# Mutations in a nanobody directed at a helix-turn-helix protein

The target was a helix-turn-helix domain-containing protein from Alphaproteobacteria, with this sequence, possibly a single domain: MTLRSNLMTALRHEVKRWNVTQAEAAARLGISQPRLNKLVKGRFNEFRLDTLAELASKAGLTLRMTIAAPKPPPKKKRAAEKTPVAA

The starting binder was a 121-residue nanobody (VHH): QVQLQESGGGLVQAGGSLRLSCAASRSLDSINLLNWYRQPPGMQRELVATIDSEGLELYADSVKGRFTISRDRARNTVYLQMNSLKPEDTGVYYCNAVLIDDGDGSEYEYWGQGTQVTVSS

Here is the predicted structure of the unmutated complex.
Amino acid sequence: MTLRSNLMTALRHEVKRWNVTQAEAAARLGISQPRLNKLVKGRFNEFRLDTLAELASKAGLTLRMTIAAPKPPPKKKRAAEKTPVAA
Amino acid sequence: QVQLQESGGGLVQAGGSLRLSCAASRSLDSINLLNWYRQPPGMQRELVATIDSEGLELYADSVKGRFTISRDRARNTVYLQMNSLKPEDTGVYYCNAVLIDDGDGSEYEYWGQGTQVTVSS
Repeated sequence: MTLRSNLMTALRHEVKRWNVTQAEAAARLGISQPRLNKLVKGRFNEFRLDTLAELASKAGLTLRMTIAAPKPPPKKKRAAEKTPVAA
Repeated sequence: QVQLQESGGGLVQAGGSLRLSCAASRSLDSINLLNWYRQPPGMQRELVATIDSEGLELYADSVKGRFTISRDRARNTVYLQMNSLKPEDTGVYYCNAVLIDDGDGSEYEYWGQGTQVTVSS
């Protein structure tokens, strides 16, 4: 799952939670209605990361990236990290 | 098919701190987004913070710098550390999970029951 995809999903959920018309949502985000429609439909390949970050800011959200320590090791001993298998 | 259970709410004085916990019934790595929402008295539910598996964190502008979302994969638990609490932070706090099916893109959303946070002046 990419950062762009997750950020876009978060934005889509926020826009849908507003429960307003697409015209009003587009106005809040400062974009055209056709562009809002692409956002709501999950067309994430049509949005650059920096554009999504600007949209988050217009939605009243502050983006923070933590460069994850990638699954720090576990138990008390610094053994190799194990990542759970999906599903 | 995700159960979420919040805990850690309570009554606290303004300026104080609380840590909320949300235990998930499945691996956090299988969940695309984990969110905290809150519903202030008489108002609509609003997003407070979001975290994903890749290091993305989003915060409502009203809580940035005061609240920190985090996760403990070993315990399948998400936390919300709330510092410098204000009376306007009062509300029911809900944990929320969003899952997206890799195959067809279907989206599933799950909610906890909520935990009350009351900040007195």

The site comprised a helical stretch of the target, from Thr2 to Arg17, and a strand from Leu61 to Thr66, together with the nearby Ala56, Ser57 and Gly60. Residues are numbered sequentially along each chain, without an antibody numbering scheme. All structures and binding effects were computed and would need experimental confirmation.

## E57Q+L58V

With E57Q+L58V, the binder was predicted to bind far less avidly than the starting design. In CDR2, Glu57 had formed a backbone hydrogen bond and a salt bridge with the target's Arg64, and a hydrogen bond with its Thr66. The adjacent Leu58 had rested against the target's Leu7 and Leu63. The mutant could not be placed reliably, so either the lost charge or the shorter hydrophobic side chain could have been responsible.

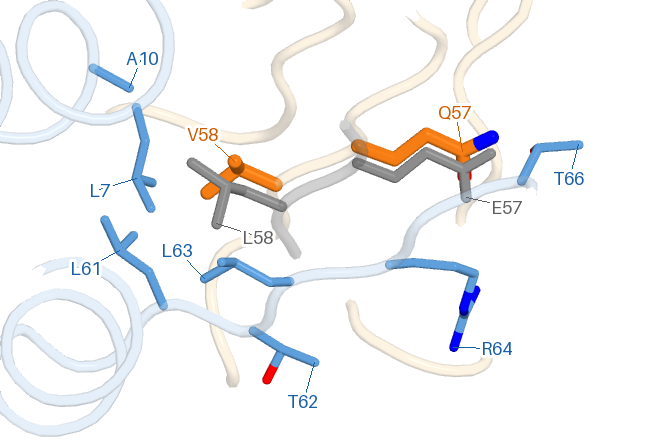
E57Q+L58V is shown near target Leu7, Leu63, Arg64 and Thr66, with old side chains in gray, new ones in orange and target residues in blue. Here and below, any dashes link polar atoms that lie close in one sampled model; the description keeps to bonds found in a majority of the models.

## S27A+L56V

Here S27A+L56V sharply lowered predicted binding, and no dependable pose emerged. Ser27 in CDR1 had made no lasting contact, whereas Leu56 in CDR2 had nestled among the target's Leu3, Asn6, Leu7, Leu63 and Met65. Valine may have been too short for this largely hydrophobic patch between helix and strand, although it was not tested alone.

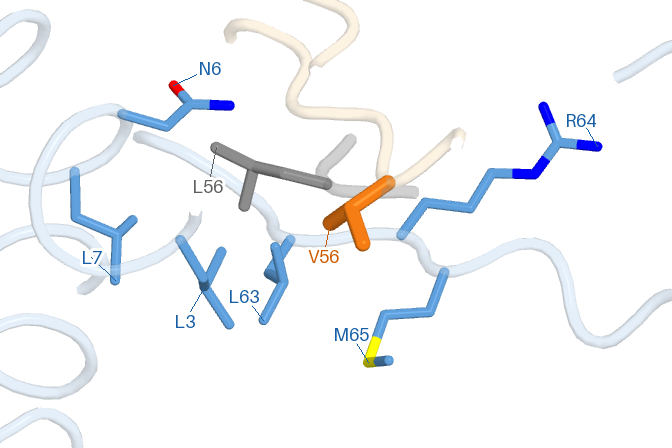
L56V is shown among target Leu3, Asn6, Leu7, Leu63 and Met65.

## G55D+Y59D

Were G55D+Y59D adopted, the target would be expected to be held more weakly. In CDR2, Gly55 had made a backbone hydrogen bond with the target's Thr66, but aspartate only grazed the strand. Asp59 kept the backbone bond of Tyr59 to the target's Thr62 and exchanged ring contact with its Arg64 for a salt bridge. That charge pair apparently could not offset the lost strand pairing, the lost ring, or both.

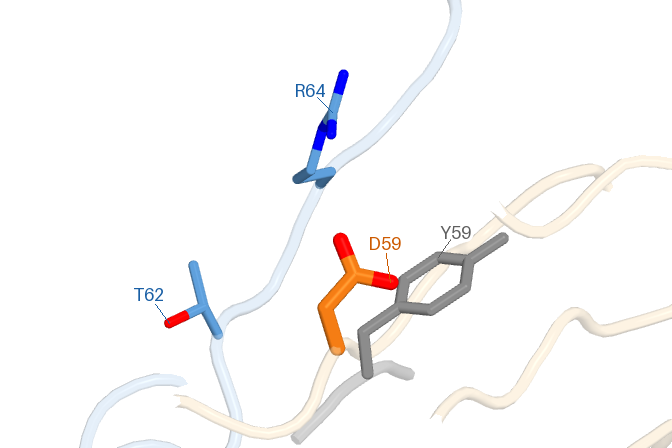
Y59D is shown beside target Thr62 and Arg64.

## E57A

For E57A, computed binding deteriorated greatly relative to the starting design, and the complex had no trustworthy arrangement. Alanine could in principle keep the backbone bond to the target's Arg64, but could not reproduce the side-chain contacts of glutamate with Arg64 and Thr66. This single mutation suggested that backbone pairing alone was insufficient at binder position 57.

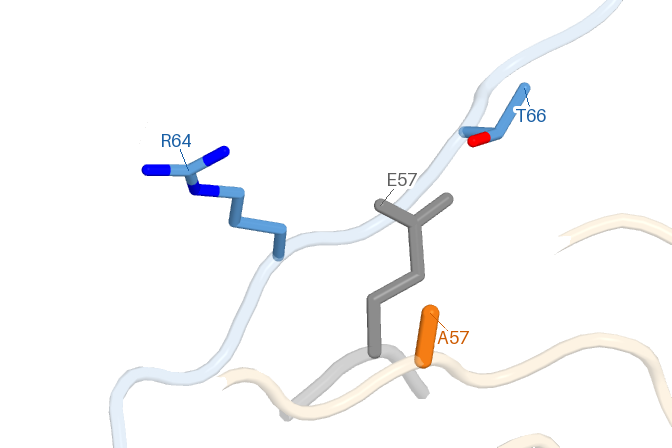
E57A is shown beside target Arg64 and Thr66.

## L33M+E107R

L33M+E107R was expected to weaken the complex severely. Leu33 in CDR1 had lain against the target's Asn6, Thr9 and Ala10, while Glu107 in CDR3 had formed a salt bridge with its Arg12 and a hydrogen bond with its His13. Arginine could have repelled this basic part of the helix, but the pose was too uncertain to tell, and methionine may also have contributed.

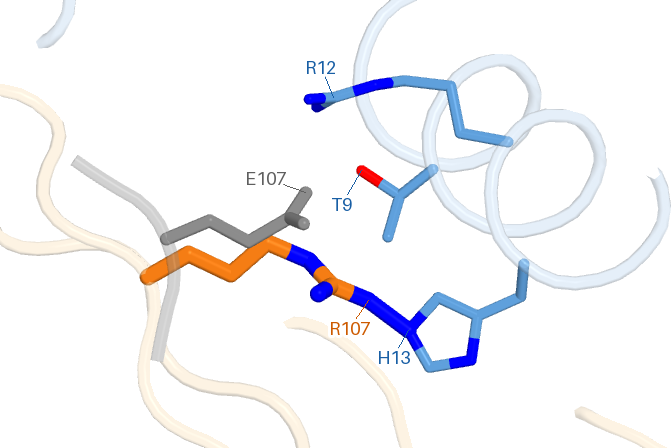
E107R is shown near target Thr9, Arg12 and His13.

## D52T+L56I

With D52T+L56I, the binder was predicted to bind more avidly, and this became the best design so far. In CDR2, Thr52 preserved the hydrogen bond and close contact of aspartate with the target's Asn6. Ile56 touched the target's Leu3, Leu7 and Met65, but not Asn6 or Leu63 as leucine had.

Nearby, the binder's Ser53 gained a backbone hydrogen bond to Asn6, its Leu33 traded contact with Asn6 for His13, and its Leu47 reached Glu14, while Glu107 lost its hydrogen bond to His13. An uncharged partner for Asn6 and a differently branched hydrophobic side chain may have seated the loop better, but their effects could not be separated.

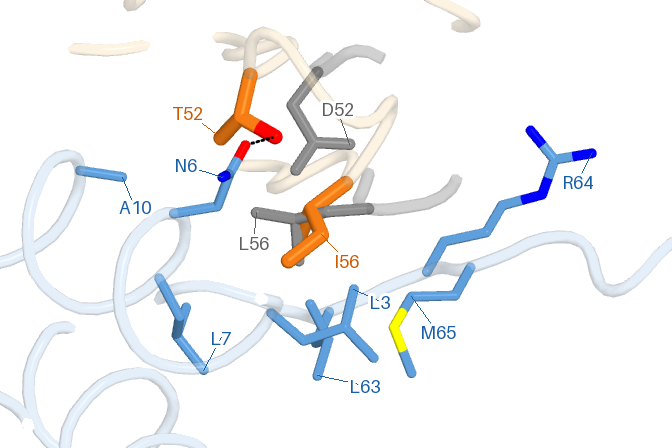
D52T+L56I is shown near target Leu3, Asn6, Leu7 and Met65.

## V98Y

Here V98Y kept predicted binding about steady and was not retained. In CDR3, valine had touched the target's His13, and the larger tyrosine also reached its Thr9. However, the binder's Ile100 lost contact with Thr9 and its Ile56 with Met65, which may have cancelled any benefit.

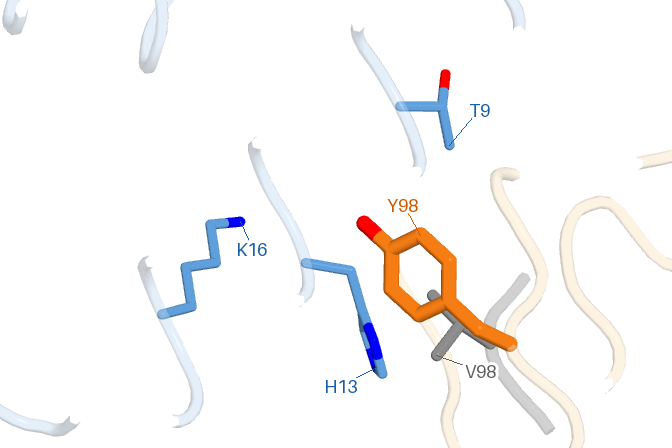
V98Y is shown near target Thr9, His13 and Lys16.

## E109N

Had E109N been adopted, the modelled hold on the target would have been weaker. In the best design so far, Glu109 in CDR3 lay against the target's His13 and hydrogen-bonded to it, whereas asparagine scarcely reached it. The binder's Glu107 regained a bond to His13 and several CDR2 contacts rearranged, without compensating. Lost charge or shorter reach could each have mattered.

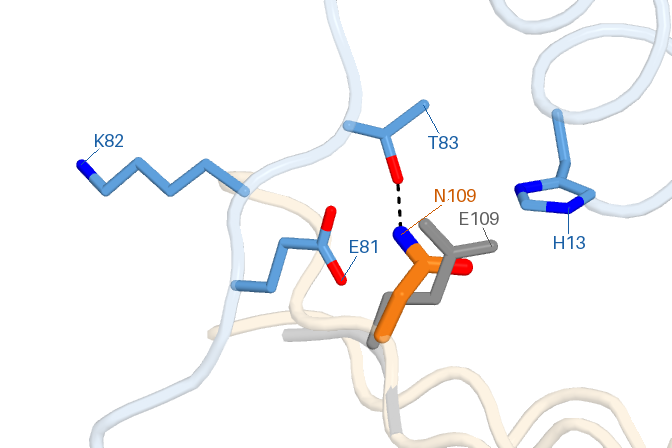
E109N is shown with target His13, Glu81, Lys82 and Thr83, the old binder being laid onto the new pose.

## V98Y+E109D

For V98Y+E109D, computed binding improved, and both mutations were carried forward. Tyr98 again spanned the target's Thr9 and His13, and Asp109 kept the hydrogen bond and contact of glutamate with His13. Since V98Y alone had changed little, the gain presumably came from E109D or from the combination, although the contacts did not explain it. Aspartate resembles asparagine in length, which pointed to charge as the useful property at position 109.

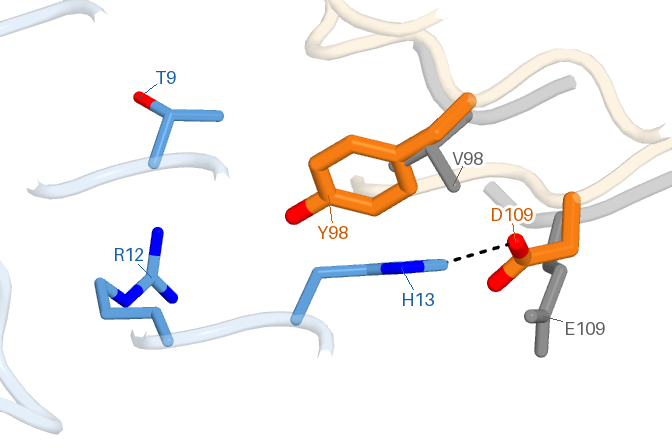
V98Y+E109D is shown near target Thr9, Arg12 and His13.

## Y59N+S106A

Y59N+S106A was expected to weaken the complex relative to this new best design. Asn59 preserved the backbone bond to the target's Thr62 but lost the contact of the tyrosine ring with its Arg64. Position 106 in CDR3 had no steady contact before or after, making the lost ring the likelier cause.

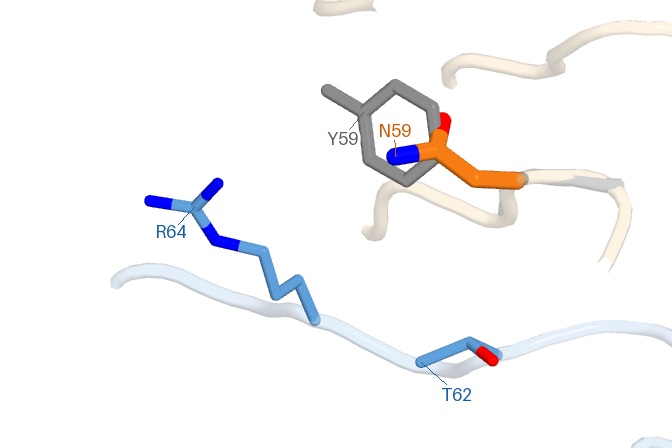
Y59N is shown beside target Thr62 and Arg64.

## Y59N+D109N

With Y59N+D109N, the binder was predicted to bind much less avidly. Asn59 again gave up contact with the target's Arg64, while Asn109 still hydrogen-bonded to its His13 but lay less closely against it than aspartate. The drop exceeded that of the preceding design, consistent with a neutral amide being a poor substitute for an acid beside this basic helix face.

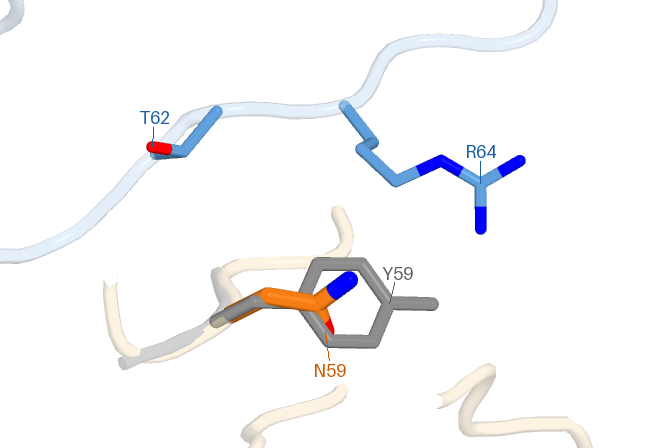
Y59N is shown with target Thr62 and Arg64.

## Y59N+L99V

Here Y59N+L99V lowered predicted binding. Position 99 in CDR3 made no steady contact as leucine or valine. Asn59 once more kept only its backbone bond to the target's Thr62, and added contact between the binder's Ile56 and the target's Asn6 did not compensate. The recurring decline with different partner mutations implicated the loss of Tyr59, though Y59N was never examined alone.

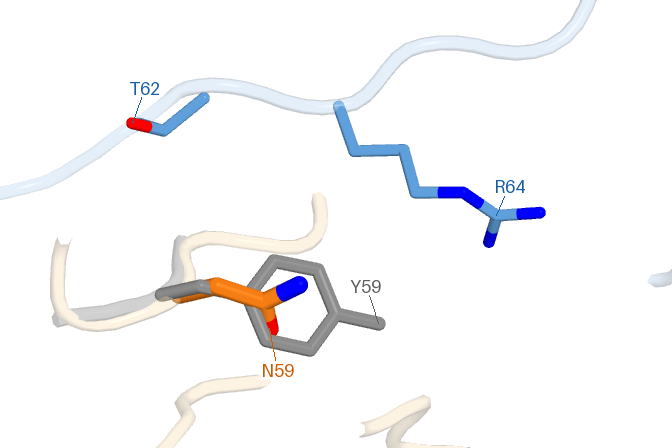
Y59N is shown next to target Thr62 and Arg64.

## E57Y

With E57Y adopted, the target was expected to be held more tightly, making this the best design so far. Glu57 had by now lacked its salt bridge, although it still touched the target's Arg64 and hydrogen-bonded to its Thr66. Tyrosine kept the backbone bond to Arg64 and lay against both residues. The binder's Gly55 recovered its backbone bond to Thr66, and Ile56 gained contact with the target's Asn6 and Leu7, while Tyr59 lost contact with Arg64. A charge was therefore dispensable at position 57, probably because an aromatic ring could cover the long arginine side chain well.

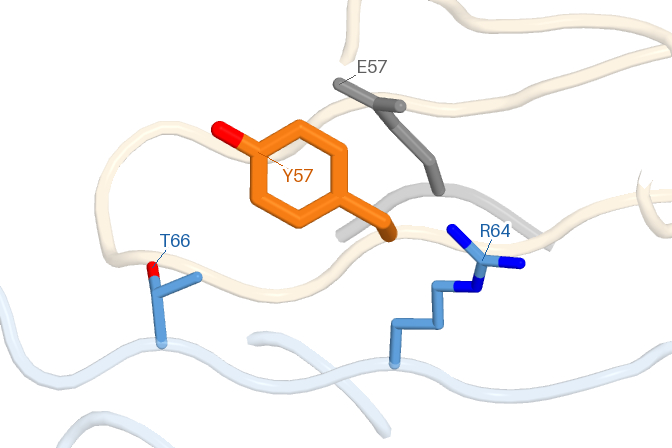
E57Y is shown beside target Arg64 and Thr66.

## S53F+Y110R

For S53F+Y110R, computed binding deteriorated. Ser53 in CDR2 had bonded to the target's Asn6 through both backbone and side chain, and phenylalanine kept only the backbone bond. The framework's Asp61 also lost contact with the target's Leu61. Position 110 in CDR3 had no lasting contact in either form, so the missing serine hydroxyl was the most direct, though unproven, explanation.

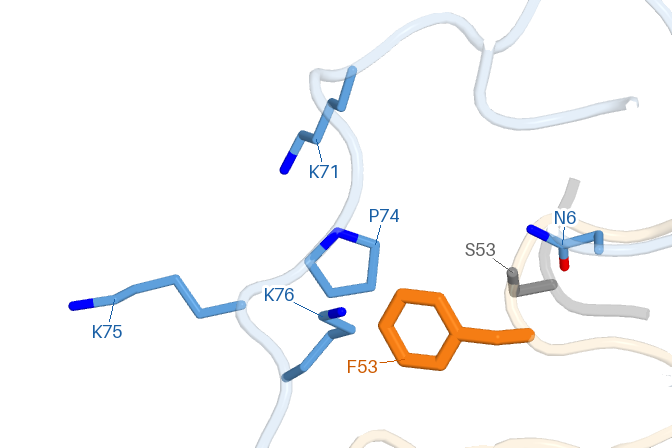
S53F is shown with target Asn6, Lys71, Pro74, Lys75 and Lys76.

## L33D+T52I

L33D+T52I was expected to weaken the complex greatly, and no credible pose was found. Leu33 had covered the target's Thr9, Ala10 and His13, where a partly buried aspartate would probably be costly. Isoleucine lacked the hydroxyl with which Thr52 could bond to the target's Asn6. Either change might have unsettled the binder on the helix.

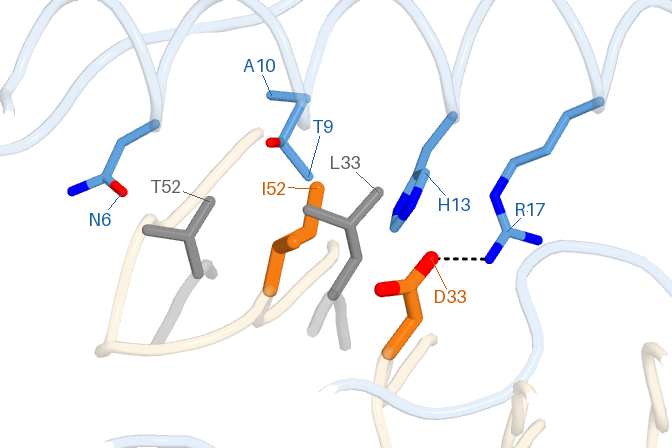
L33D+T52I is shown near target Asn6, Thr9, Ala10 and His13.

## L58S+N96S

With L58S+N96S, the binder was predicted to bind far less avidly and could not be positioned with confidence. Leu58 had fitted against the target's Leu7, Leu61 and Leu63, whereas Asn96 in CDR3 had only brushed its His13. A small polar serine probably left the leucine cluster unfilled, in keeping with the earlier decline when valine accompanied E57Q.

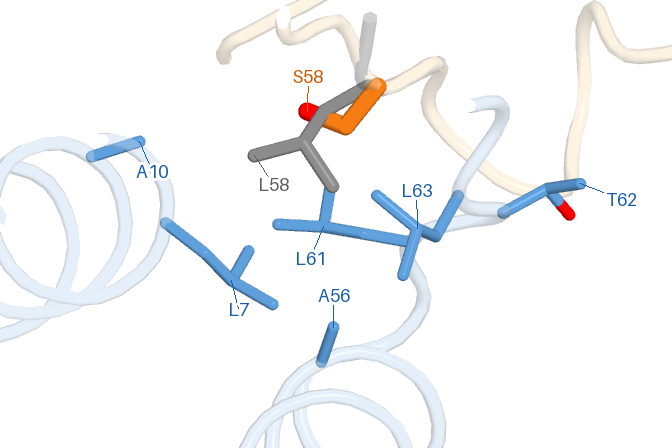
L58S is shown near target Leu7, Leu61 and Leu63, with the variant laid onto the earlier design's pose.

## Y57A+D102F

Here Y57A+D102F lowered predicted binding steeply. Ala57 kept the backbone bond to the target's Arg64 but lost the ring contacts with Arg64 and Thr66, while position 102 in CDR3 remained without a steady partner. The pose shifted, and the binder's Tyr59 and Phe67 engaged Arg64, but its Ser53 lost its bonds to Asn6 and its Tyr37 a bond to His13. As with E57A, the truncation at position 57 seemed the likely cause.

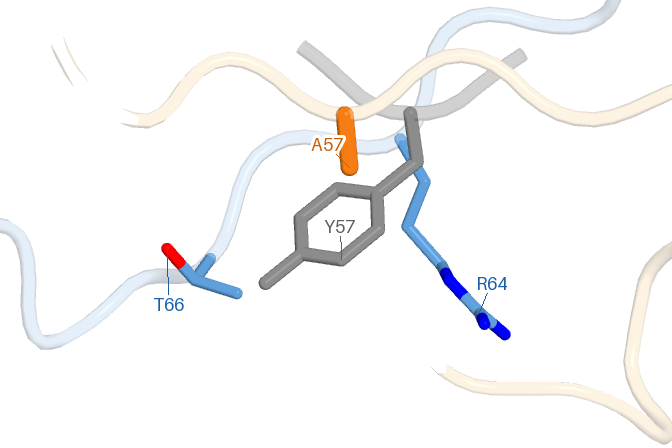
Y57A is shown beside target Arg64 and Thr66.

## The final design and the preferences of the target

The best design overall carried D52T+L56I+E57Y+V98Y+E109D. It had a confidently modelled interface and was predicted to bind far better than the starting nanobody.

Its sequence was: QVQLQESGGGLVQAGGSLRLSCAASRSLDSINLLNWYRQPPGMQRELVATITSEGIYLYADSVKGRFTISRDRARNTVYLQMNSLKPEDTGVYYCNAYLIDDGDGSEYDYWGQGTQVTVSS

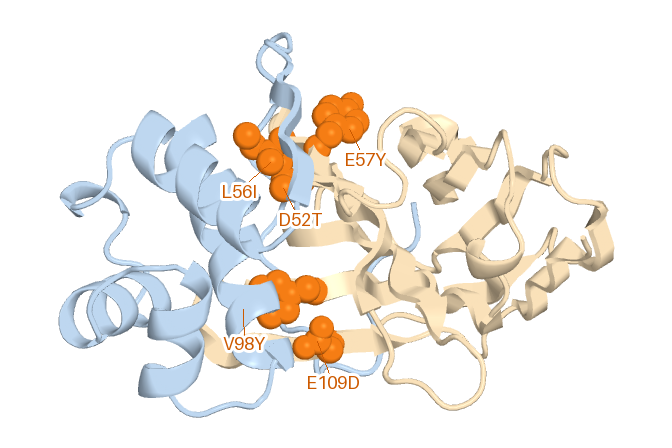
The final complex is shown with the target in pale blue, the binder in pale orange and the side chains that differ from the start as orange spheres.

The predictions favored a CDR2 that paired its backbone with the target's strand through Gly55, Tyr57 and Tyr59, extended by the framework's Asp61. Position 57 needed a substantial side chain over the target's Arg64 and Thr66, with tyrosine preferred to glutamate, and tyrosine was also favored at 59. Between them and the helix, the binder's Ile56 and Leu58 filled the hydrophobic patch formed by the target's Leu3, Leu7, Leu61, Leu63 and Met65.

Along the helix, the predictions favored small hydrogen-bonding residues at binder positions 52 and 53 for the target's Asn6, leucine at 33 over its Thr9 and Ala10, and acids at 107 and 109 facing its Arg12, His13 and Lys16. Position 98 accepted valine or tyrosine, the latter being retained alongside Asp109.

Alanine at 57 and asparagine at 109 were disfavored even as single mutations. On the less direct evidence of paired mutations, the predictions also argued against smaller side chains at 56, 58 or 59, aspartate at 33 or 55, methionine at 33, loss of the hydrogen-bonding groups at 52 or 53, and a positive charge at 107.